# Side-chain changes in a nanobody designed against a LexA repressor domain

The target was a LexA repressor DNA-binding domain-containing protein from *Bacillus*, of which the sequence below may be one domain.

Target sequence: MRKITERQFETLQVIENYINEKGFAPTYRELMNMLGLTSPSTVKGLLDALKRKEYVTWEAGSPRTLKVIK

Starting nanobody (VHH), numbered sequentially along the chain: QVQLVESGGGLVQAGGSLRLSCAASGSDGRIYSTGWYRQAPGKERELVAAIHQNGSKNYADSVKGRFTISRDNAKNTVYLQMNSLKPEDTAVYYCNFILVKRDGDYYVFQDYWGKGTPVTVSS

Modelled complex:
Amino acid sequence: MRKITERQFETLQVIENYINEKGFAPTYRELMNMLGLTSPSTVKGLLDALKRKEYVTWEAGSPRTLKVIK
Amino acid sequence: QVQLVESGGGLVQAGGSLRLSCAASGSDGRIYSTGWYRQAPGKERELVAAIHQNGSKNYADSVKGRFTISRDNAKNTVYLQMNSLKPEDTAVYYCNFILVKRDGDYYVFQDYWGKGTPVTVSS
Repeated sequence: MRKITERQFETLQVIENYINEKGFAPTYRELMNMLGLTSPSTVKGLLDALKRKEYVTWEAGSPRTLKVIK
Repeated sequence: QVQLVESGGGLVQAGGSLRLSCAASGSDGRIYSTGWYRQAPGKERELVAAIHQNGSKNYADSVKGRFTISRDNAKNTVYLQMNSLKPEDTAVYYCNFILVKRDGDYYVFQDYWGKGTPVTVSS
């Protein structure tokens, strides 16, 4: 059983909808804007939590490699 | 509590078609994602196709253009139409439902798997 916070769930849905609409992954900056955040560390914290719980993965240092695993 | 019943597998000649079905009963959340995985002898289980709650579909590259995933929400059933089957499609096919529900301050995800339905494609 996997639990995520409402903010983490919102982040996951934003990623999924972006990929569905655009056909490619969002950048960190695009995610920040869509979530209404001004801090990259906040976005990183949300993504790290989602990765730890196996919802997302990406290739470090490579833009637009974010993908939804589940 | 949730039970998955798969059907539609079997033996078919190369170039033929099969339609897999998977019905879910007893669900107590909403469907976040549903789809099909397969596992051939000596290989890891791999995604074949999935439908996300937002309506998007995802296919493995090896089945694009040949397989079509669909669902019937009224019956809580997911289907996989498999056309132009090849011997390399031989595997046990597993349906998967991921349900989500709110529990207090959290969203809870639960994975459910079918027992598997064998598909054999002869040349």

All structures and effects described here were predicted, and none rests on a measurement.

## Aromatic residues of CDR1 and CDR3

The first variant changed the nanobody's tyrosine 32 to phenylalanine and phenylalanine 109 to asparagine. Tyr32 had rested against target Phe9 and Glu16, hydrogen bonding to the latter, while Phe109 had lain among target Ile4, Phe9 and Tyr55, its backbone bonded to that of Arg2. Predicted affinity decreased relative to the reference, meaning the best design so far, here the starting one. The complex could not be modelled reliably, but a small polar amide was probably a poor substitute for a ring in hydrophobic surroundings.

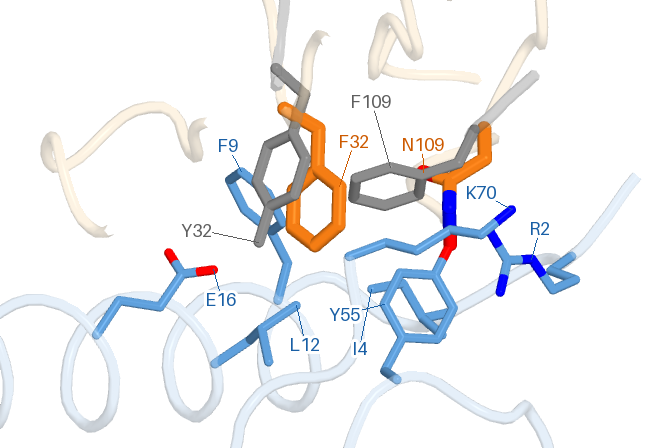
Tyrosine 32 to phenylalanine and phenylalanine 109 to asparagine, with old side chains in gray, new ones in orange and target residues, including Phe9, Glu16 and Tyr55, in blue. Each close-up shows one of several predicted models, with close polar atoms joined by dashes; only those that persist from model to model count as bonds in the text.

Aspartate 105 to proline was next paired with phenylalanine 109 to glycine. Unlike the well-seated Phe109, Asp105 had only grazed the target, at Thr5 and Glu6. The calculation disfavored the pair and gave no dependable structure. Glycine may have left the hydrophobic patch uncovered, although proline could also have distorted the loop.

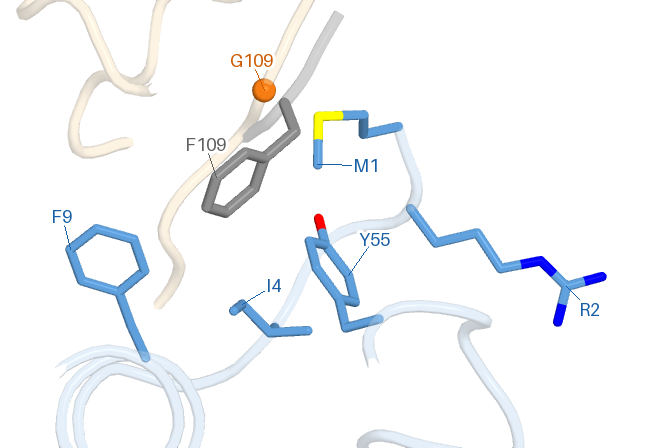
Phenylalanine 109 to glycine, with target Ile4, Phe9 and Tyr55.

Another variant combined tyrosine 32 to serine with tyrosine 106 to valine, replacing rings that had met target Phe9 and Glu16, and Lys3 and Thr5, respectively. Predicted affinity decreased, and the nanobody's placement became uncertain. Both replacements were smaller, so lost packing was a plausible cause at either site.

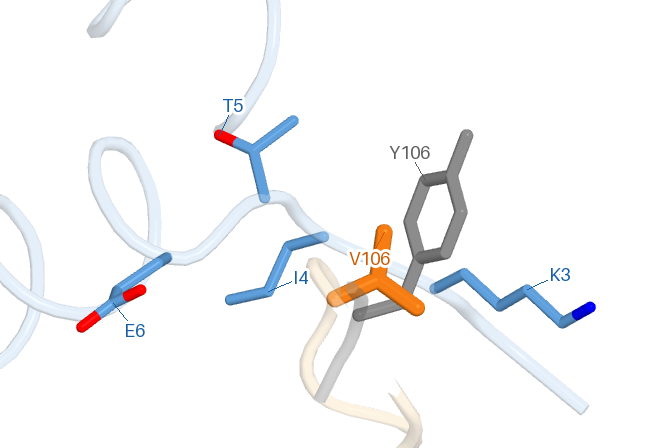
Tyrosine 106 to valine, beside target Lys3, Ile4, Thr5 and Glu6.

Tyrosine 106 to arginine was then tested with tyrosine 107 to arginine. Tyr106 had covered target Lys3 and Thr5, and Tyr107 had contacted target Glu6 and Phe9 while pairing its backbone with Ile4. This variant was disfavored by the calculation, and the starting design remained the reference. No trustworthy binding mode emerged, but flexible, positive side chains may have been ill suited to a target strand already bearing Arg2 and Lys3.

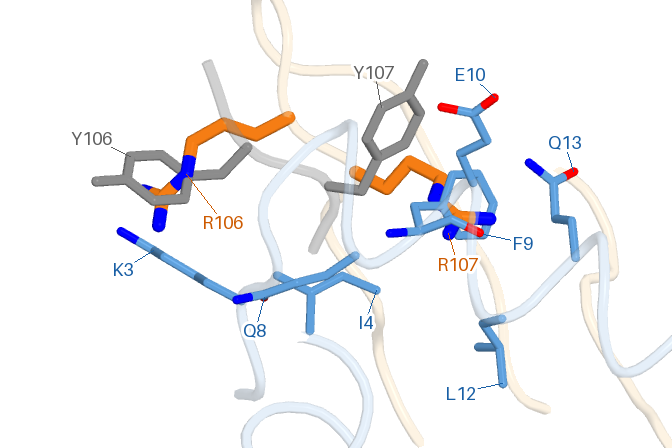
Tyrosines 106 and 107 to arginine, superimposed on the earlier design's pose, with target Lys3, Ile4, Phe9 and Glu10.

## Loop aspartates and the CDR3 strand

Aspartate 105 to tryptophan replaced a nanobody residue at the fringe of target Thr5 and Glu6. Predicted affinity was essentially unchanged, and the reference was retained. The indole made the same marginal contacts, suggesting that this side chain lay largely outside the interface. Elsewhere, nanobody Tyr32 lost its packing against target Glu16.

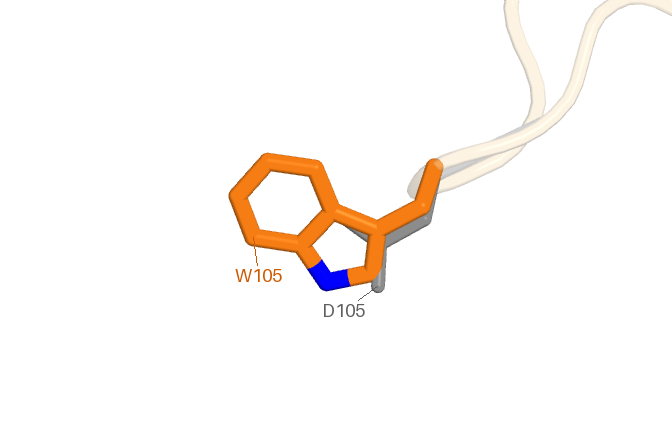
Aspartate 105 to tryptophan, with no target residue near enough to draw.

In CDR1, aspartate 28 to threonine altered a residue with no persistent target contact. The calculation was indifferent to the change, which was not kept. Thr28 likewise found no steady partner, so the charge here probably mattered little. Nanobody Tyr32 again ceased to pack against target Glu16, at no evident cost.

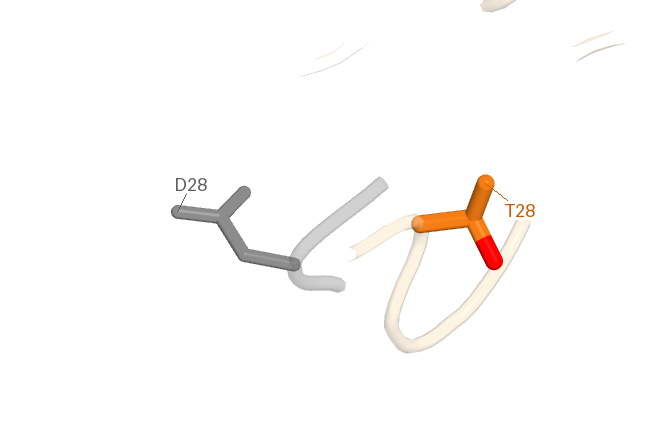
Aspartate 28 to threonine, with no target residue within drawing range.

Tyrosine 107 to valine removed the nanobody ring that had leaned on target Glu6 and Phe9. Predicted affinity increased, and this variant became the reference. Val107 preserved the backbone bond to target Ile4 and the contact with Phe9, while target Glu6 gained packing from nanobody Arg102 and a backbone hydrogen bond with nanobody Asp105. Because β-branched residues favor extended backbones, valine may have helped CDR3 settle along the target strand.

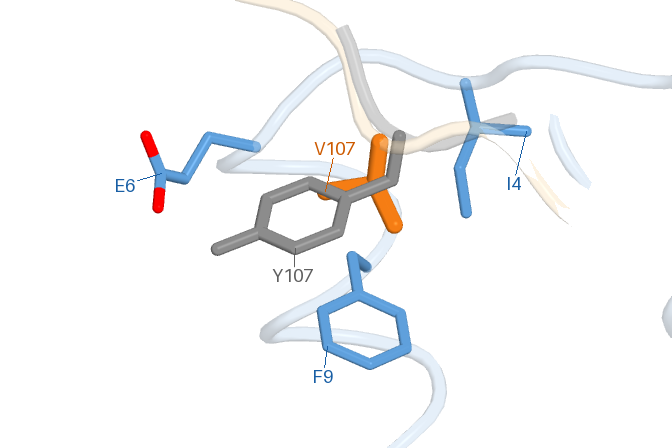
Tyrosine 107 to valine, with target Ile4, Glu6 and Phe9.

## Loops facing the target's helix and C-terminus

Serine 33 to tyrosine was introduced together with serine 56 to alanine. In the reference, Ser33 had lacked a stable partner and Ser56 had only brushed target Asn20. The calculation favored the pair, and both changes were carried forward. Tyr33 now reached target Lys70, Ala56 remained peripheral, and nanobody Tyr106 gained contact with target Ile4. An aromatic ring lying along the lysine's aliphatic chain offered a likely explanation, although the two changes were not tested separately.

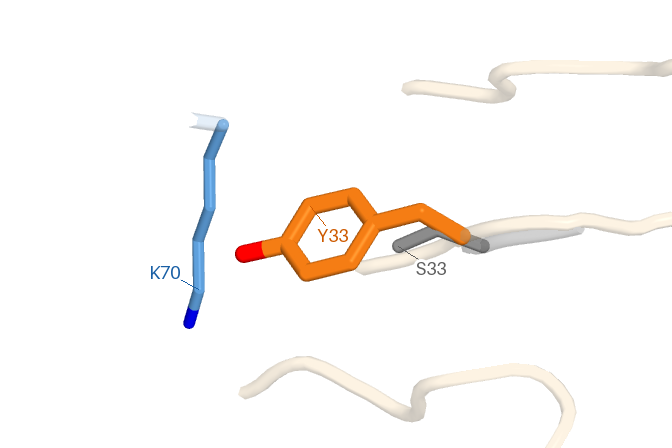
Serine 33 to tyrosine, beside target Lys70.

The next variant carried tyrosine 33 to asparagine and arginine 102 to isoleucine. Tyr33 had lain against target Lys70, and Arg102 had both packed against target Glu6 and formed a salt bridge with it. Predicted affinity decreased. Each new residue scarcely reached the former partner, and nanobody Tyr106 lost its contact with target Ile4. The missing ring, the missing charge pair or both could have been responsible.

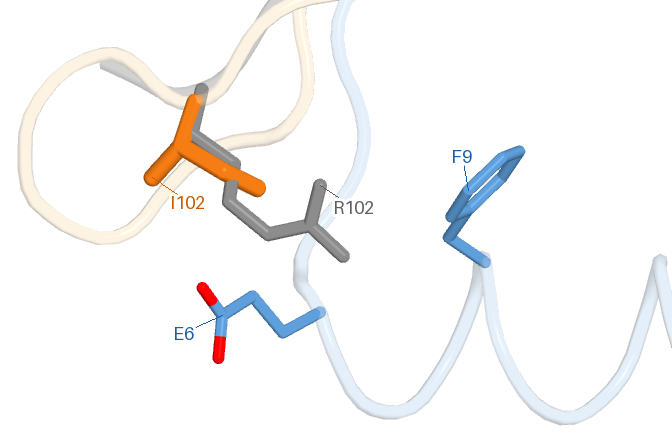
Arginine 102 to isoleucine, with target Glu6 and Phe9.

Tyrosine 33 to lysine was combined with valine 107 to isoleucine. In the reference, Tyr33 had contacted target Lys70, and Val107 both Glu6 and Phe9. Predicted affinity held roughly level, so neither change was adopted. Ile107 reproduced the valine's contacts and backbone bond, consistent with their shared branching, whereas Lys33 hardly met target Lys70. Packing from position 33 was therefore perhaps dispensable, unless isoleucine compensated for its loss.

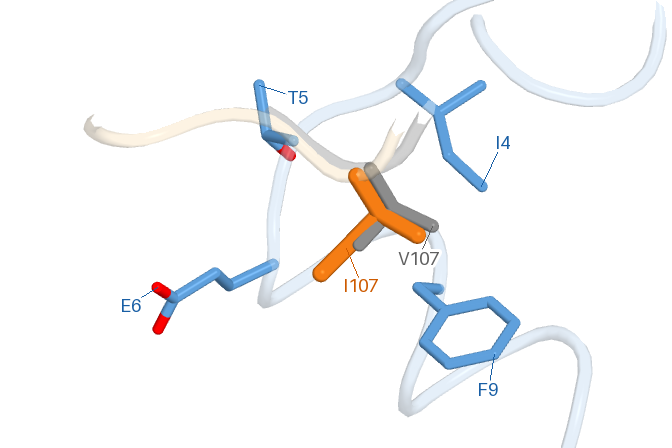
Valine 107 to isoleucine, with target Ile4, Thr5, Glu6 and Phe9.

Tyrosine 32 to phenylalanine and tyrosine 33 to tryptophan exchanged adjacent nanobody rings, the first facing target Phe9 and Glu16 and the second Lys70. The calculation strongly disfavored this variant. Without a reliable complex, contacts could not explain the result. Phenylalanine may have given up the hydrogen bond to target Glu16 while offering nothing in return, or tryptophan may have been too bulky at position 33.

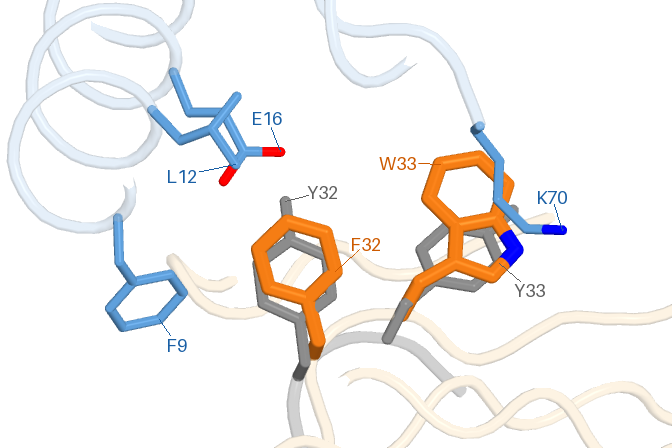
Tyrosine 32 to phenylalanine and tyrosine 33 to tryptophan, with target Phe9, Leu12, Glu16 and Lys70.

Tyrosine 32 to tryptophan was then accompanied by glutamine 53 to methionine. Tyr32 had contacted target Phe9 and bonded to Glu16, while Gln53 had skimmed target Phe9, Gln13 and Glu16. Predicted affinity increased, and both changes entered the reference. Trp32 spread across target Phe9, Leu12, Gln13 and Glu16, whereas Met53 stayed marginal. Nanobody Tyr37, in the framework, gained a hydrogen bond to target Lys70, and nanobody His52 stopped packing against target Glu16. Broader coverage of the helix plausibly outweighed the lost hydroxyl bond, though a contribution from methionine could not be excluded.

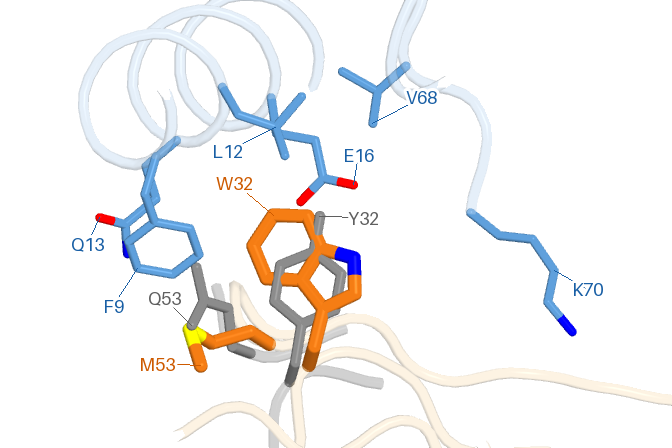
Tyrosine 32 to tryptophan and glutamine 53 to methionine, with target Phe9, Leu12, Gln13 and Glu16.

Histidine 52 to arginine came with aspartate 105 to glycine. His52 had hydrogen bonded to target Glu16, and the backbone of Asp105 to that of target Glu6. Favored by the calculation, this variant became the reference. Arg52 formed a salt bridge with target Glu16 and lay against both it and Lys70. Gly105 lost the backbone bond, and nanobody Phe109 lost packing against target Arg2. The long, charged arginine seemed the likelier source of the gain, but its effect was not isolated.

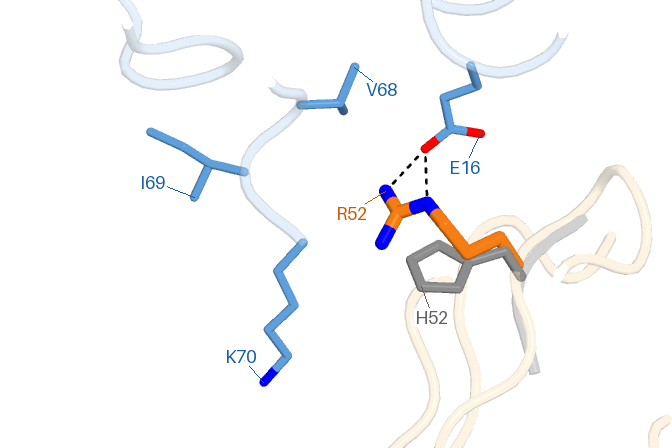
Histidine 52 to arginine, with target Glu16, Val68, Ile69 and Lys70.

## CDR3 at the target's N-terminus

Glutamine 110 to tryptophan enlarged a nanobody residue that had made only glancing contact with target Met1. The calculation showed no clear preference, and the reference stood. Trp110 did settle against Met1, but contact with a probably mobile chain end may have been worth little.

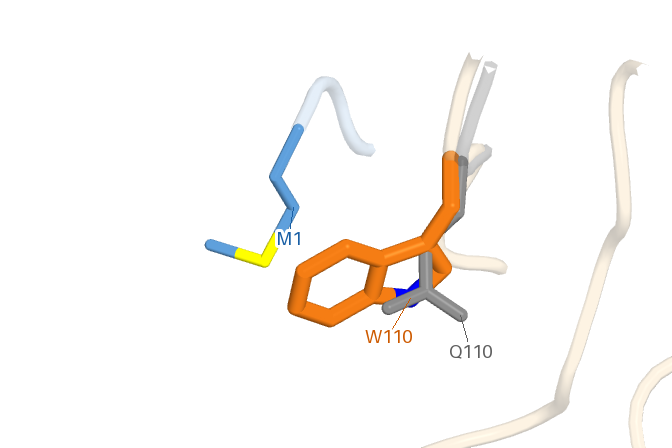
Glutamine 110 to tryptophan, beside target Met1.

Phenylalanine 109 to serine, made alone, removed the nanobody ring from among target Ile4, Phe9 and Tyr55. Predicted affinity decreased. Ser109 kept the backbone bond to target Arg2 and added a hydrogen bond to Tyr55, and nanobody Asn54 gained contact with target Glu16. These additions apparently could not replace the hydrophobic packing, in agreement with the earlier asparagine and glycine variants.

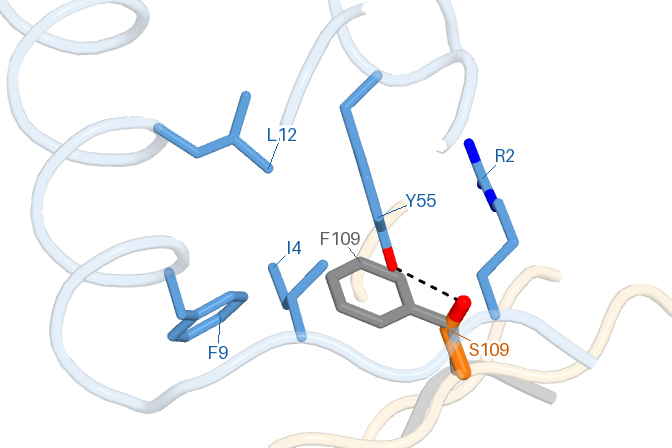
Phenylalanine 109 to serine, with target Arg2, Ile4, Phe9 and Tyr55.

Tryptophan 32 to glutamate was paired with phenylalanine 109 to valine. Trp32 had spanned the target helix from Phe9 to Glu16 and bonded to the backbone of Lys70, while Phe109 had occupied its patch beside target Ile4 and Tyr55. Predicted affinity decreased sharply, and no credible arrangement of the complex was found. Glutamate may have been repelled by target Glu16, and valine was probably too short to stand in for the ring.

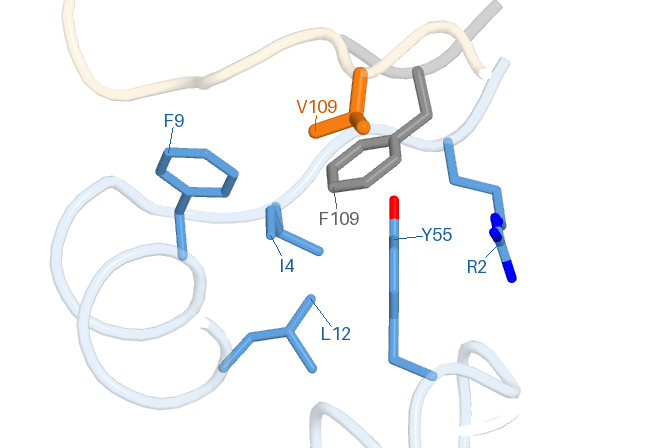
Phenylalanine 109 to valine, with target Ile4, Phe9, Leu12 and Tyr55.

## The interface as a whole

The best design was the reference established by histidine 52 to arginine and aspartate 105 to glycine. It also carried Trp32, Tyr33, Met53, Ala56 and Val107. Its interface was modelled with confidence, and the calculation strongly favored it over the starting nanobody.

Final sequence: QVQLVESGGGLVQAGGSLRLSCAASGSDGRIWYTGWYRQAPGKERELVAAIRMNGAKNYADSVKGRFTISRDNAKNTVYLQMNSLKPEDTAVYYCNFILVKRDGGYVVFQDYWGKGTPVTVSS

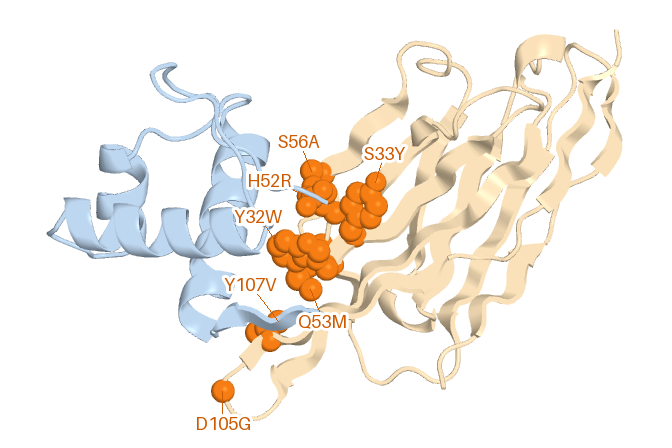
The final complex, with the target in pale blue, the nanobody in pale orange and side chains that differ from the start as orange spheres.

The predictions favored a binder that surrounded target Phe9 with hydrophobic side chains, notably tryptophan at nanobody position 32 and phenylalanine at 109. The backbones of positions 107 and 109 paired with target Ile4 and Arg2, with valine preferred to tyrosine at 107 and isoleucine apparently tolerated. Nanobody Tyr106 covered the same target strand. Around this core, the favored design placed arginines at 52 and 102 opposite target Glu16 and Glu6, bonded Asn54 to the target helix, and met target Lys70 with Tyr33, Tyr37, Asn96 and Ile98.

The predictions disfavored small or polar residues at 109, as well as variants with phenylalanine, serine or glutamate at 32, without the ring at 106 or without the arginine at 102. Except for serine at 109, these cautions came from paired changes and were correspondingly less certain. Single changes at nanobody positions 28, 105 and 110 made little computed difference, suggesting that extra bulk at the rim was worth less than good packing at the center.